User: How does an antibody grip a site that mixes greasy helix surfaces with a polar, charged loop? The target is a DUF1488 domain-containing protein from Noviherbaspirillum.

Target: MNQPVSTPRLSPEGVAFTVVVDYARHDCLITTQALCKLRAFDSNDPDADIMGIFKAFEANIHGIARRLAAAGVAGSPLVLRPETFTSPRTQ

Starting antibody Fv: VH: EVKLEESGGGLVQPGGSMKLSCVASGFKLSAVETNWVRQSPEKGLDWVAEIRDKDGKVVTHYAESVKGRFTISRDDSKNSVYLQMNNLRPEDTGIYYCTPFGPFQQYWGQGTLVTVSA VL: DVVMTQTPLSLPVSLGDQASISCRSSQSVLYSDGDTWLHWFLQKPGQSPKLLIYKVSNRGSGVPERFSGSGSGTDFTLKISRVEAEDLGVYFCSQDNYKSLTFGGGTKLEIK

Folding the sequences together gives this model.
């Protein structure tokens, strides 16, 4: 059964979610590896499962996704990877 | 709950050496990128060095002005980052901050003063 | 190598005023993933810098809604809708896209 459009959904690769920018819907995916990076930084709940991590940072994840979508980043879904949360200076 | 504490600063003559320490609590330094940034009236905020993990390896980078003289390192068992400074020059004078970068936050300690003067 | 230029250097205000601070970079601050690693910090008197805005427009934890950031390419702006006494201090921008982390020279927000 497919989840409703605005509801985040666990998938094999991470968490699928949607953001809206200028009345356009953007399908997004944050990878499991990116969520694990966020968990490793925040020790408030080090045992949180993948969806729990997503919910804990949902506002921040949406903010970054909206910024990228507004900037015209290509891709469907728009994928948030560990690199999304790491300064590019040393990449 | 997050705390950063820099230490090891002081007065040193040109050509001398000094080791700065940064101890963190409330998160693991191995999970973030950590920078040393210094501040002086003449130069403002001035990046010094970075340490992070990349592909399971510790990676370091240095500002050109300190390359070859400074070494950044990390001891995960003590949740600490260090800056070994050799062959110090008067232009290295400033307040040195340990600045770990999280995905949504950047922390700064209180700083430790390094004065290089003849 | 990216030079960050802030204007004005000093910004005298009355409490309740709107304030606007500019940051200009010598190169476009745009990473290949379409992201812009431009941040704002506030250093209050006698304190270390603290994160205010990350990645152009995202407020840091606990940062009041009166702070907002905008911009793209080489031109970025921090706005304070109603200045309060706790907002006084020096504001810095920084870019974190290229090899060196670089900072603007600062803008001192002070009472007239």
């Amino acid at each position: 059964m497919n989840q409703p459009v605005s509801t985040p959904r666990l998938s094999p690769e991470g968490v699928a979610f949607t953001v809206v920018v200028d009345y356009a819907r953007h399908d997004c995916l944050i990878t499991t590896q990116a969520l694990c990076k966020l968990r490793a930084f925040d020790s408030n709940d080090p045992d949180a499962d993948i969806m729990g991590i997503f919910k804990a940072f949902e506002a921040n994840i949406h903010g970054i996704a909206r910024r990228l979508a507004a900037a015209g980043v290509a891709g469907s879904p728009l994928v948030l990877r560990p690199e999304t949360f790491t300064s590019p200076r040393t990449q | 709950e997050v705390k950063l504490e820099e230490s090891g600063g002081g007065l040193v003559q040109p050509g001398g050496s000094m080791k700065l320490s940064c101890v963190a609590s409330g998160f693991k330094l191995s999970a973030v990128e950590t920078n040393w940034v210094r501040q002086s009236p003449e130069k403002g905020l001035d990046w010094v060095a970075e340490i992070r993990d990349k592909d399971g390896k510790v990676v370091t980078h240095y500002a050109e002005s300190v390359k070859g003289r400074f070494t950044i390192s990390r001891d995960d068992s003590k949740n600490s980052v260090y800056l070994q400074m050799n062959n110090l020059r008067p232009e290295d004078t400033g307040i040195y901050y340990c600045t770990p970068f999280g995905p949504f936050q950047q922390y700064w300690g209180q700083g430790t003063l390094v004065t290089v003067s003849a | 190598d990216v030079v960050m230029t802030q204007t004005p250097l000093s910004l005298p205000v009355s409490l309740g005023d709107q304030a606007s601070i500019s940051c200009r970079s010598s190169q476009s601050v745009l990473y290949s993933d379409g992201d812009t690693w431009l941040h704002w910090f506030l250093q209050k008197p006698g304190q270390s810098p603290k994160l205010l805005i990350y990645k152009v427009s995202n407020r840091g934890s606990g940062v009041p809604e009166r702070f907002s950031g905008s911009g793209s390419g080489t031109d970025f702006t921090l706005k304070i809708s109603r200045v309060e006494a706790e907002d006084l201090g020096v504001y810095f921008c920084s870019q974190d896209n290229y090899k060196s982390l670089t900072f603007g020279g600062g803008t001192k927000l002070e009472i007239k």

Reply: It has to cover nonpolar side chains while giving buried polar groups a partner. All structures and binding changes here are computed, and none is confirmed by measurement. Numbering runs sequentially along each chain, and binder residues are marked heavy-chain or light-chain.

User: Heavy-chain Tyr107 rests against the target's Phe41. Is binding predicted to improve with Y107T?

Reply: No, it is predicted to worsen. This candidate has no reliable pose, so its contacts are unknown, but threonine may be too small to stand in for the ring.

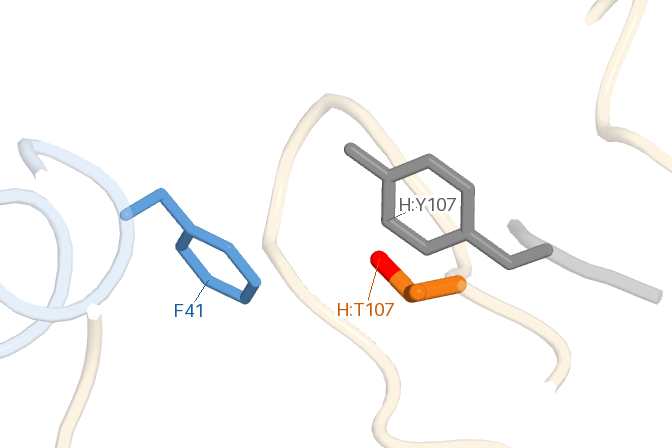
Heavy-chain Y107T beside target Phe41, with the old side chain gray, the new one orange and target residues blue. Each close-up shows one of several predicted models, with close polar atoms joined by dashes; the discussion ignores those that don't recur across predictions.

User: Light-chain Lys99 only grazes the target's Arg89. Is modelled binding lower or higher after K99D?

Reply: Neither; it is essentially the same. Aspartate also just grazes Arg89, apparently gaining little from the opposite charge. Lysine stays.

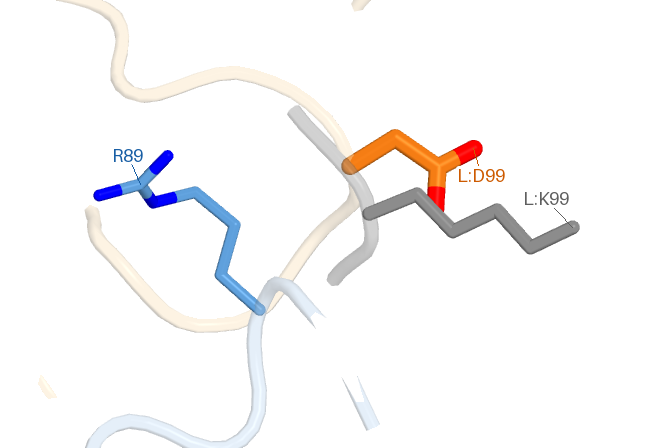
Light-chain K99D with target Arg89.

User: Light-chain Lys55 hydrogen-bonds to the backbone of target Thr84. Does K55L lose or gain predicted affinity?

Reply: Neither, so it is not kept. Leucine gives up that bond but meets target Ile64 and bonds through its backbone to Arg67, plausibly an even trade.

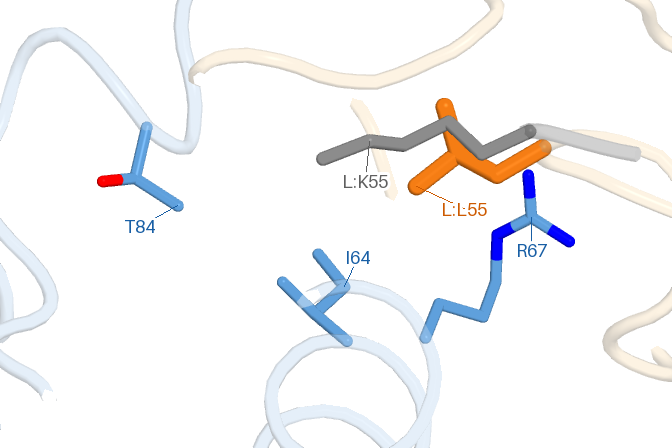
Light-chain K55L with target Ile64, Arg67 and Thr84.

User: Light-chain Asn97 brushes the target's Pro88 and Arg89. Judge N97L: does computed binding drop?

Reply: No, it climbs, making this the best design so far. Leucine lies against target Pro88 and Thr90, and its backbone hydrogen-bonds with those of Arg89 and Thr90. The nonpolar side chain probably settles the two loops together.

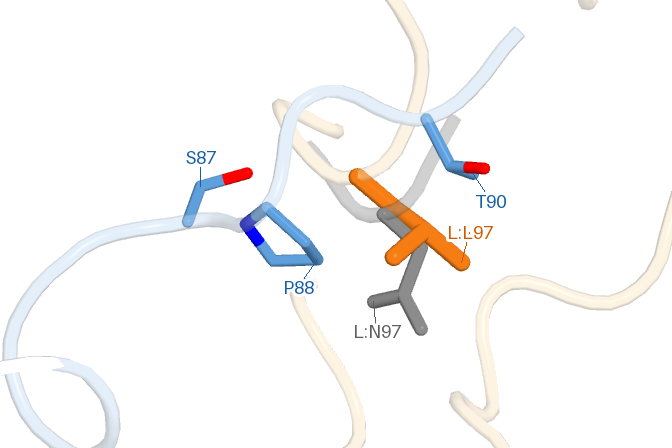
Light-chain N97L with target Ser87, Pro88 and Thr90.

User: I only want replacements predicted to improve binding. Light-chain Asn58 hardly reaches target Gly63 and Ile64. Does N58I qualify?

Reply: It qualifies; predicted binding rises sharply, and it joins N97L in the best design so far. Isoleucine nestles against target Asn60, Gly63 and Ile64. Glycine leaves an exposed patch of helix, which a branched hydrocarbon likely covers well.

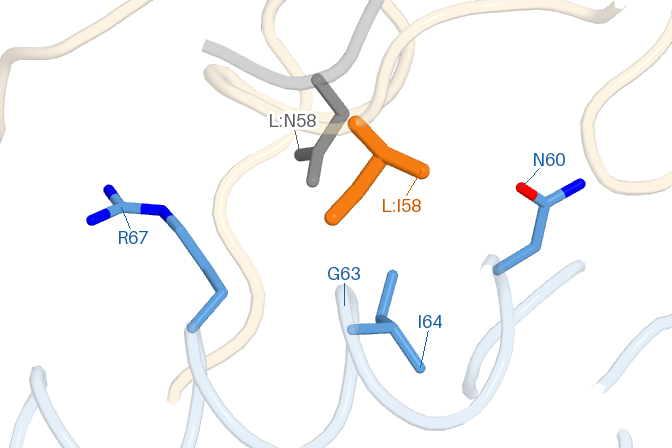
Light-chain N58I with target Asn60, Gly63, Ile64 and Arg67.

User: Light-chain Asp96 now makes a backbone hydrogen bond to target Ser87. Is binding expected to improve with D96Q?

Reply: No, it is expected to weaken, so aspartate stays. Glutamine keeps that bond and adds contact with Ser87, which doesn't explain the loss. Negative charge may help near target Arg89, the aspartate's salt-bridge partner in the starting design.

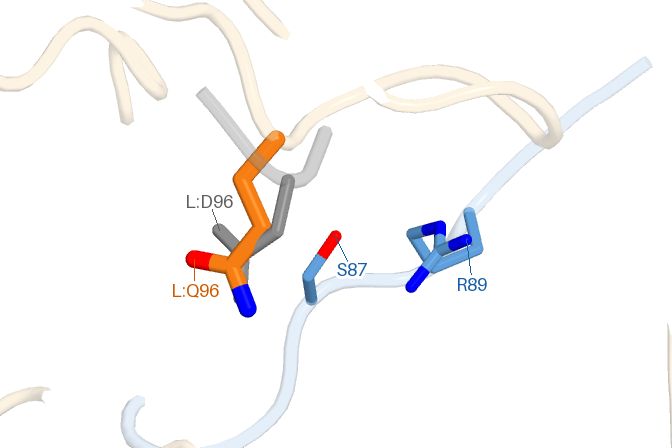
Light-chain D96Q with target Ser87 and Arg89.

User: Light-chain Ile58 covers target Asn60, Gly63 and Ile64. Is predicted binding lower or higher after I58Q?

Reply: Much lower, and isoleucine remains. Glutamine holds on to Gly63 alone. Both asparagine and glutamine trail isoleucine here, suggesting that this patch prefers a nonpolar partner.

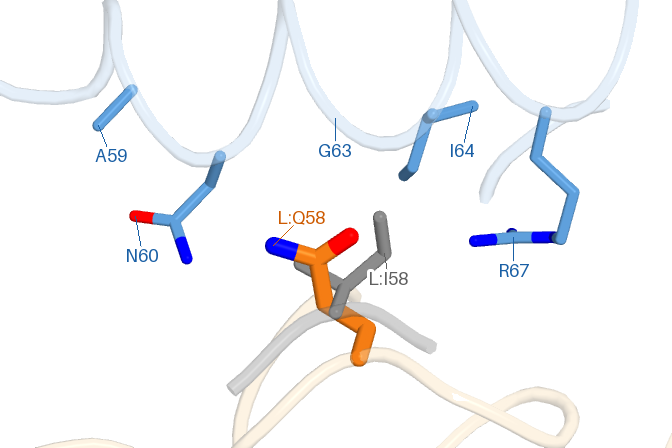
Light-chain I58Q with target Asn60, Gly63, Ile64 and their neighbors.

User: Light-chain Tyr98 leans on target Thr90. Does Y98I lose or gain modelled affinity?

Reply: It loses modelled affinity and is dropped. Isoleucine scarcely reaches Thr90, and light-chain Leu97 loses its backbone bond to target Arg89. The ring may help hold the loops in register.

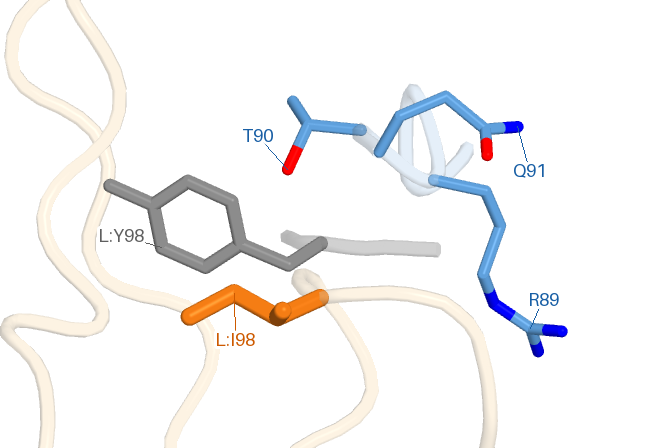
Light-chain Y98I with target Arg89, Thr90 and Gln91.

User: Light-chain Trp37, in the framework, spans target Thr84 through Pro88. Does predicted binding drop with W37Y?

Reply: Yes, steeply, so tryptophan stays. Tyrosine reaches only Ser87 and Pro88. A single ring seems too small to support the whole stretch, including Phe85.

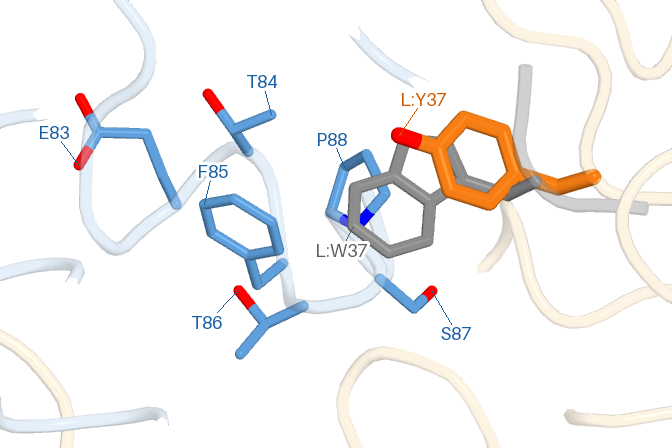
Light-chain W37Y with target Glu83 through Pro88.

User: Heavy-chain Phe104 sits among target Leu38, Phe57, Asn60 and Phe85. Does F104R qualify as a predicted improvement?

Reply: It doesn't; predicted binding falls a long way. Arginine touches Phe57 and Asn60 and bonds to the backbone of target Ala56, but leaves Leu38 and Phe85. One hydrogen bond probably cannot repay putting a charge in this greasy pocket.

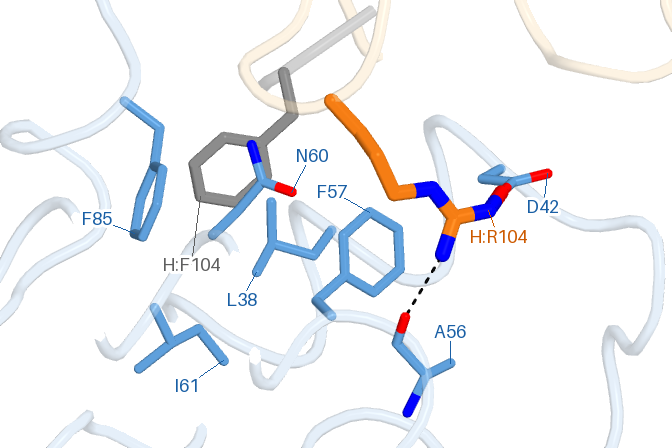
Heavy-chain F104R with target Leu38, Ala56, Phe57, Asn60, Phe85 and their neighbors.

User: Starting from that same phenylalanine and its contacts, is computed binding better with heavy-chain F104L?

Reply: No, it is computed to be worse, though less so than with arginine. Leucine keeps target Leu38 and Asn60 but misses Phe57 and Phe85. The pocket seems to need aromatic bulk as well as nonpolar character, and phenylalanine stays.

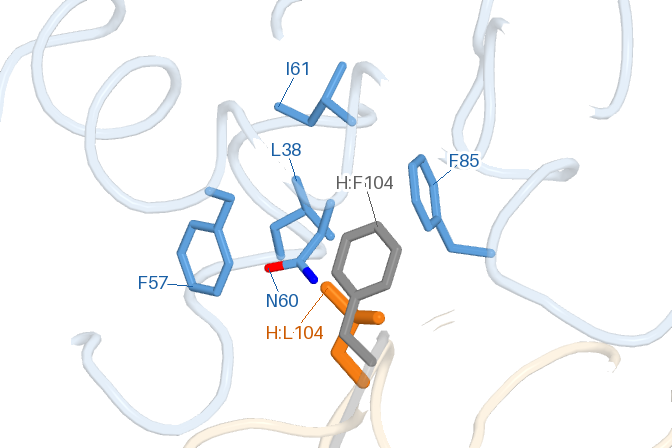
Heavy-chain F104L with target Leu38, Phe57, Asn60, Ile61 and Phe85.

User: Light-chain Asp33 skims target Val73. Is predicted binding lower or higher after D33K?

Reply: Higher, so it joins N97L and N58I in the best design so far. Lysine rests on target Ala71, while heavy-chain Phe104 gains contact with target Ile61. Lysine's longer hydrocarbon stem may suit the helix end, though the charge reversal could also matter.

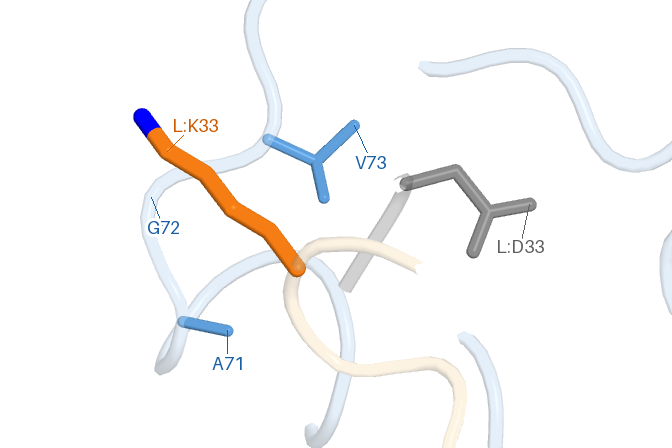
Light-chain D33K with target Ala71, Gly72 and Val73, the old binder overlaid on the new pose.

User: Light-chain Tyr31 lies against target Pro88 and Thr90. Does Y31H lose or gain expected affinity?

Reply: It loses expected affinity and is set aside. Histidine keeps Pro88 but not Thr90, presumably because its smaller ring covers less of the loop.

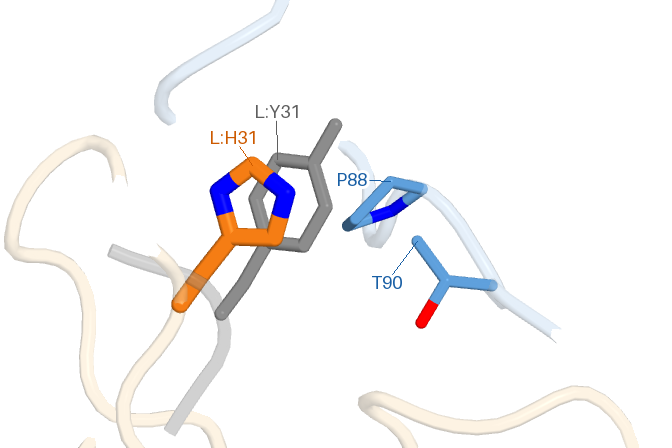
Light-chain Y31H with target Pro88 and Thr90.

User: Light-chain Gly34 is just within reach of target Arg67, Leu68 and Ala71. Does modelled binding drop with G34A?

Reply: Yes, it drops in the model, so glycine stays. Alanine meets Leu68, but heavy-chain Glu33 trades its salt bridge with target Arg89 for one with Lys37, and heavy-chain Phe104 loses target Ile61. Even a methyl group may nudge the fit.

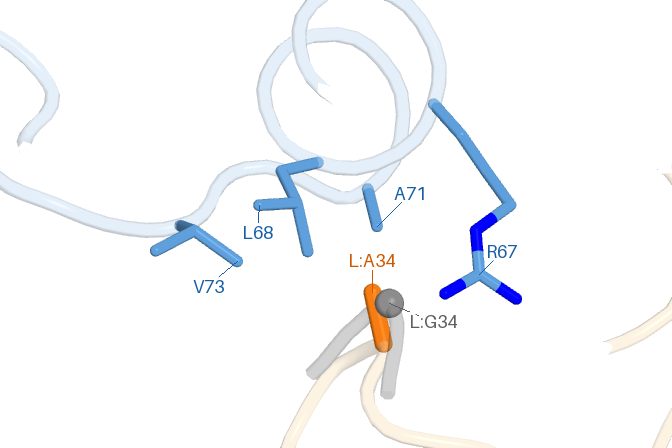
Light-chain G34A with target Arg67, Leu68, Ala71 and Val73.

User: Light-chain Lys99 now bonds through its backbone to target Arg89 and Thr90, and touches Gln91. Does K99D qualify as a predicted gain in this setting?

Reply: It doesn't; predicted binding falls sharply, and lysine stays. Aspartate merely grazes Arg89, and the pose shifts. The same replacement is neutral in the starting design, probably because lysine has little contact to lose there.

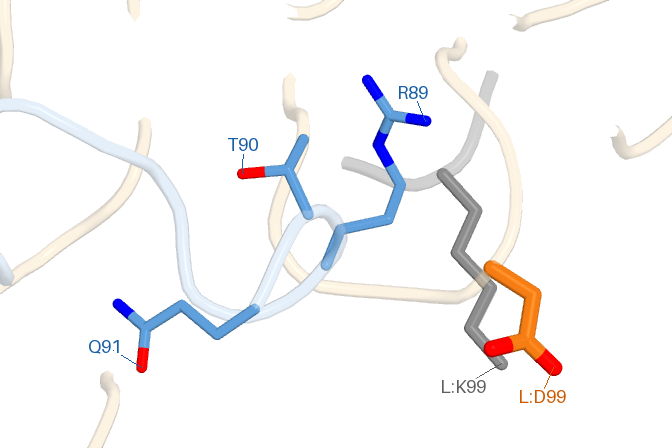
Light-chain K99D with target Arg89, Thr90 and Gln91.

User: Heavy-chain Ala31 makes slight contact with target Lys37 and Ala40. Is binding predicted to improve with A31F?

Reply: No, the prediction is about the same, and alanine stays. The ring settles on Ala40, perhaps too exposed a spot to reward extra bulk.

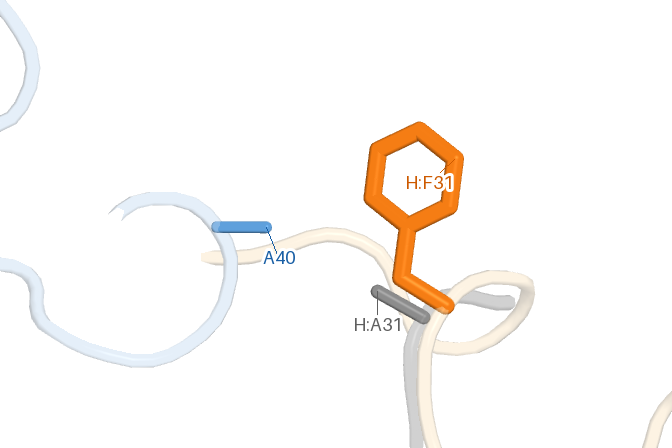
Heavy-chain A31F with target Ala40.

User: Heavy-chain Arg52 bonds to the backbone of target Ser87 and lies against Arg89. Is computed binding lower or higher after R52K?

Reply: Lower, so arginine stays. Lysine finds no lasting contact with the target. Since both are positive, arginine's reach and flat, hydrogen-bonding tip are likely what count.

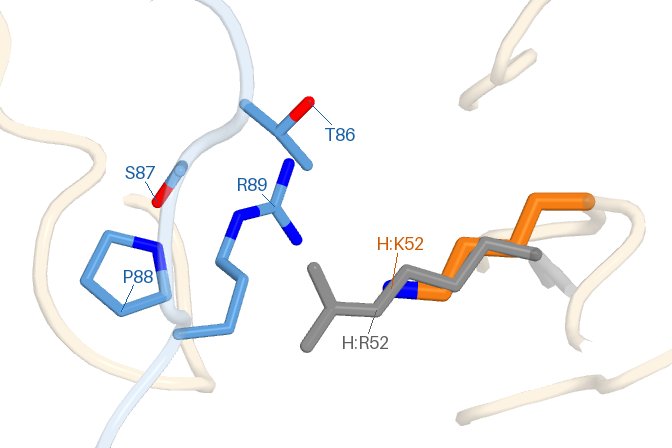
Heavy-chain R52K with target Thr86 through Arg89.

User: Which design is best overall?

Reply: The one carrying light-chain N97L, N58I and D33K. It is predicted to bind far better than the start, with a confidently modelled interface.

Its sequence: VH: EVKLEESGGGLVQPGGSMKLSCVASGFKLSAVETNWVRQSPEKGLDWVAEIRDKDGKVVTHYAESVKGRFTISRDDSKNSVYLQMNNLRPEDTGIYYCTPFGPFQQYWGQGTLVTVSA VL: DVVMTQTPLSLPVSLGDQASISCRSSQSVLYSKGDTWLHWFLQKPGQSPKLLIYKVSIRGSGVPERFSGSGSGTDFTLKISRVEAEDLGVYFCSQDLYKSLTFGGGTKLEIK

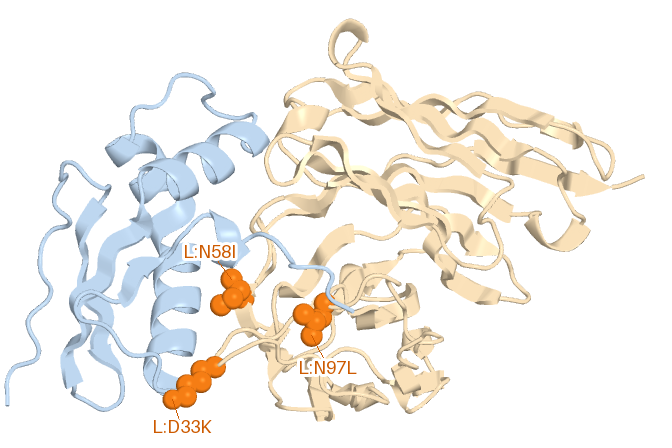
The final complex, with the target pale blue, the binder pale orange and side chains that differ from the start as orange spheres.

User: What does this target want from a binder?

Reply: On the helices, the predictions favor well-fitted nonpolar surfaces: phenylalanine at heavy-chain 104 in the pocket around target Leu38, Phe57 and Phe85, tyrosine at heavy-chain 107 against Phe41, and isoleucine at light-chain 58 over Gly63 and Ile64. Near target Ala71, they favor light-chain Lys33 and Gly34.

Along the target's Phe85 to Gln91 stretch, they favor the large rings of light-chain Trp37, Tyr31 and Tyr98, backbone pairing from light-chain Leu97 and Lys99, and the hydrogen bond from heavy-chain Arg52. Target Arg89 is met by salt bridges from heavy-chain Glu33 and Glu50, and light-chain Asp96 is preferred to glutamine.

They disfavor shrinking those rings, putting charge in the pocket or an amide at light-chain 58, and crowding light-chain 34. A replacement that looks harmless in one design can also be costly once the neighboring contacts change.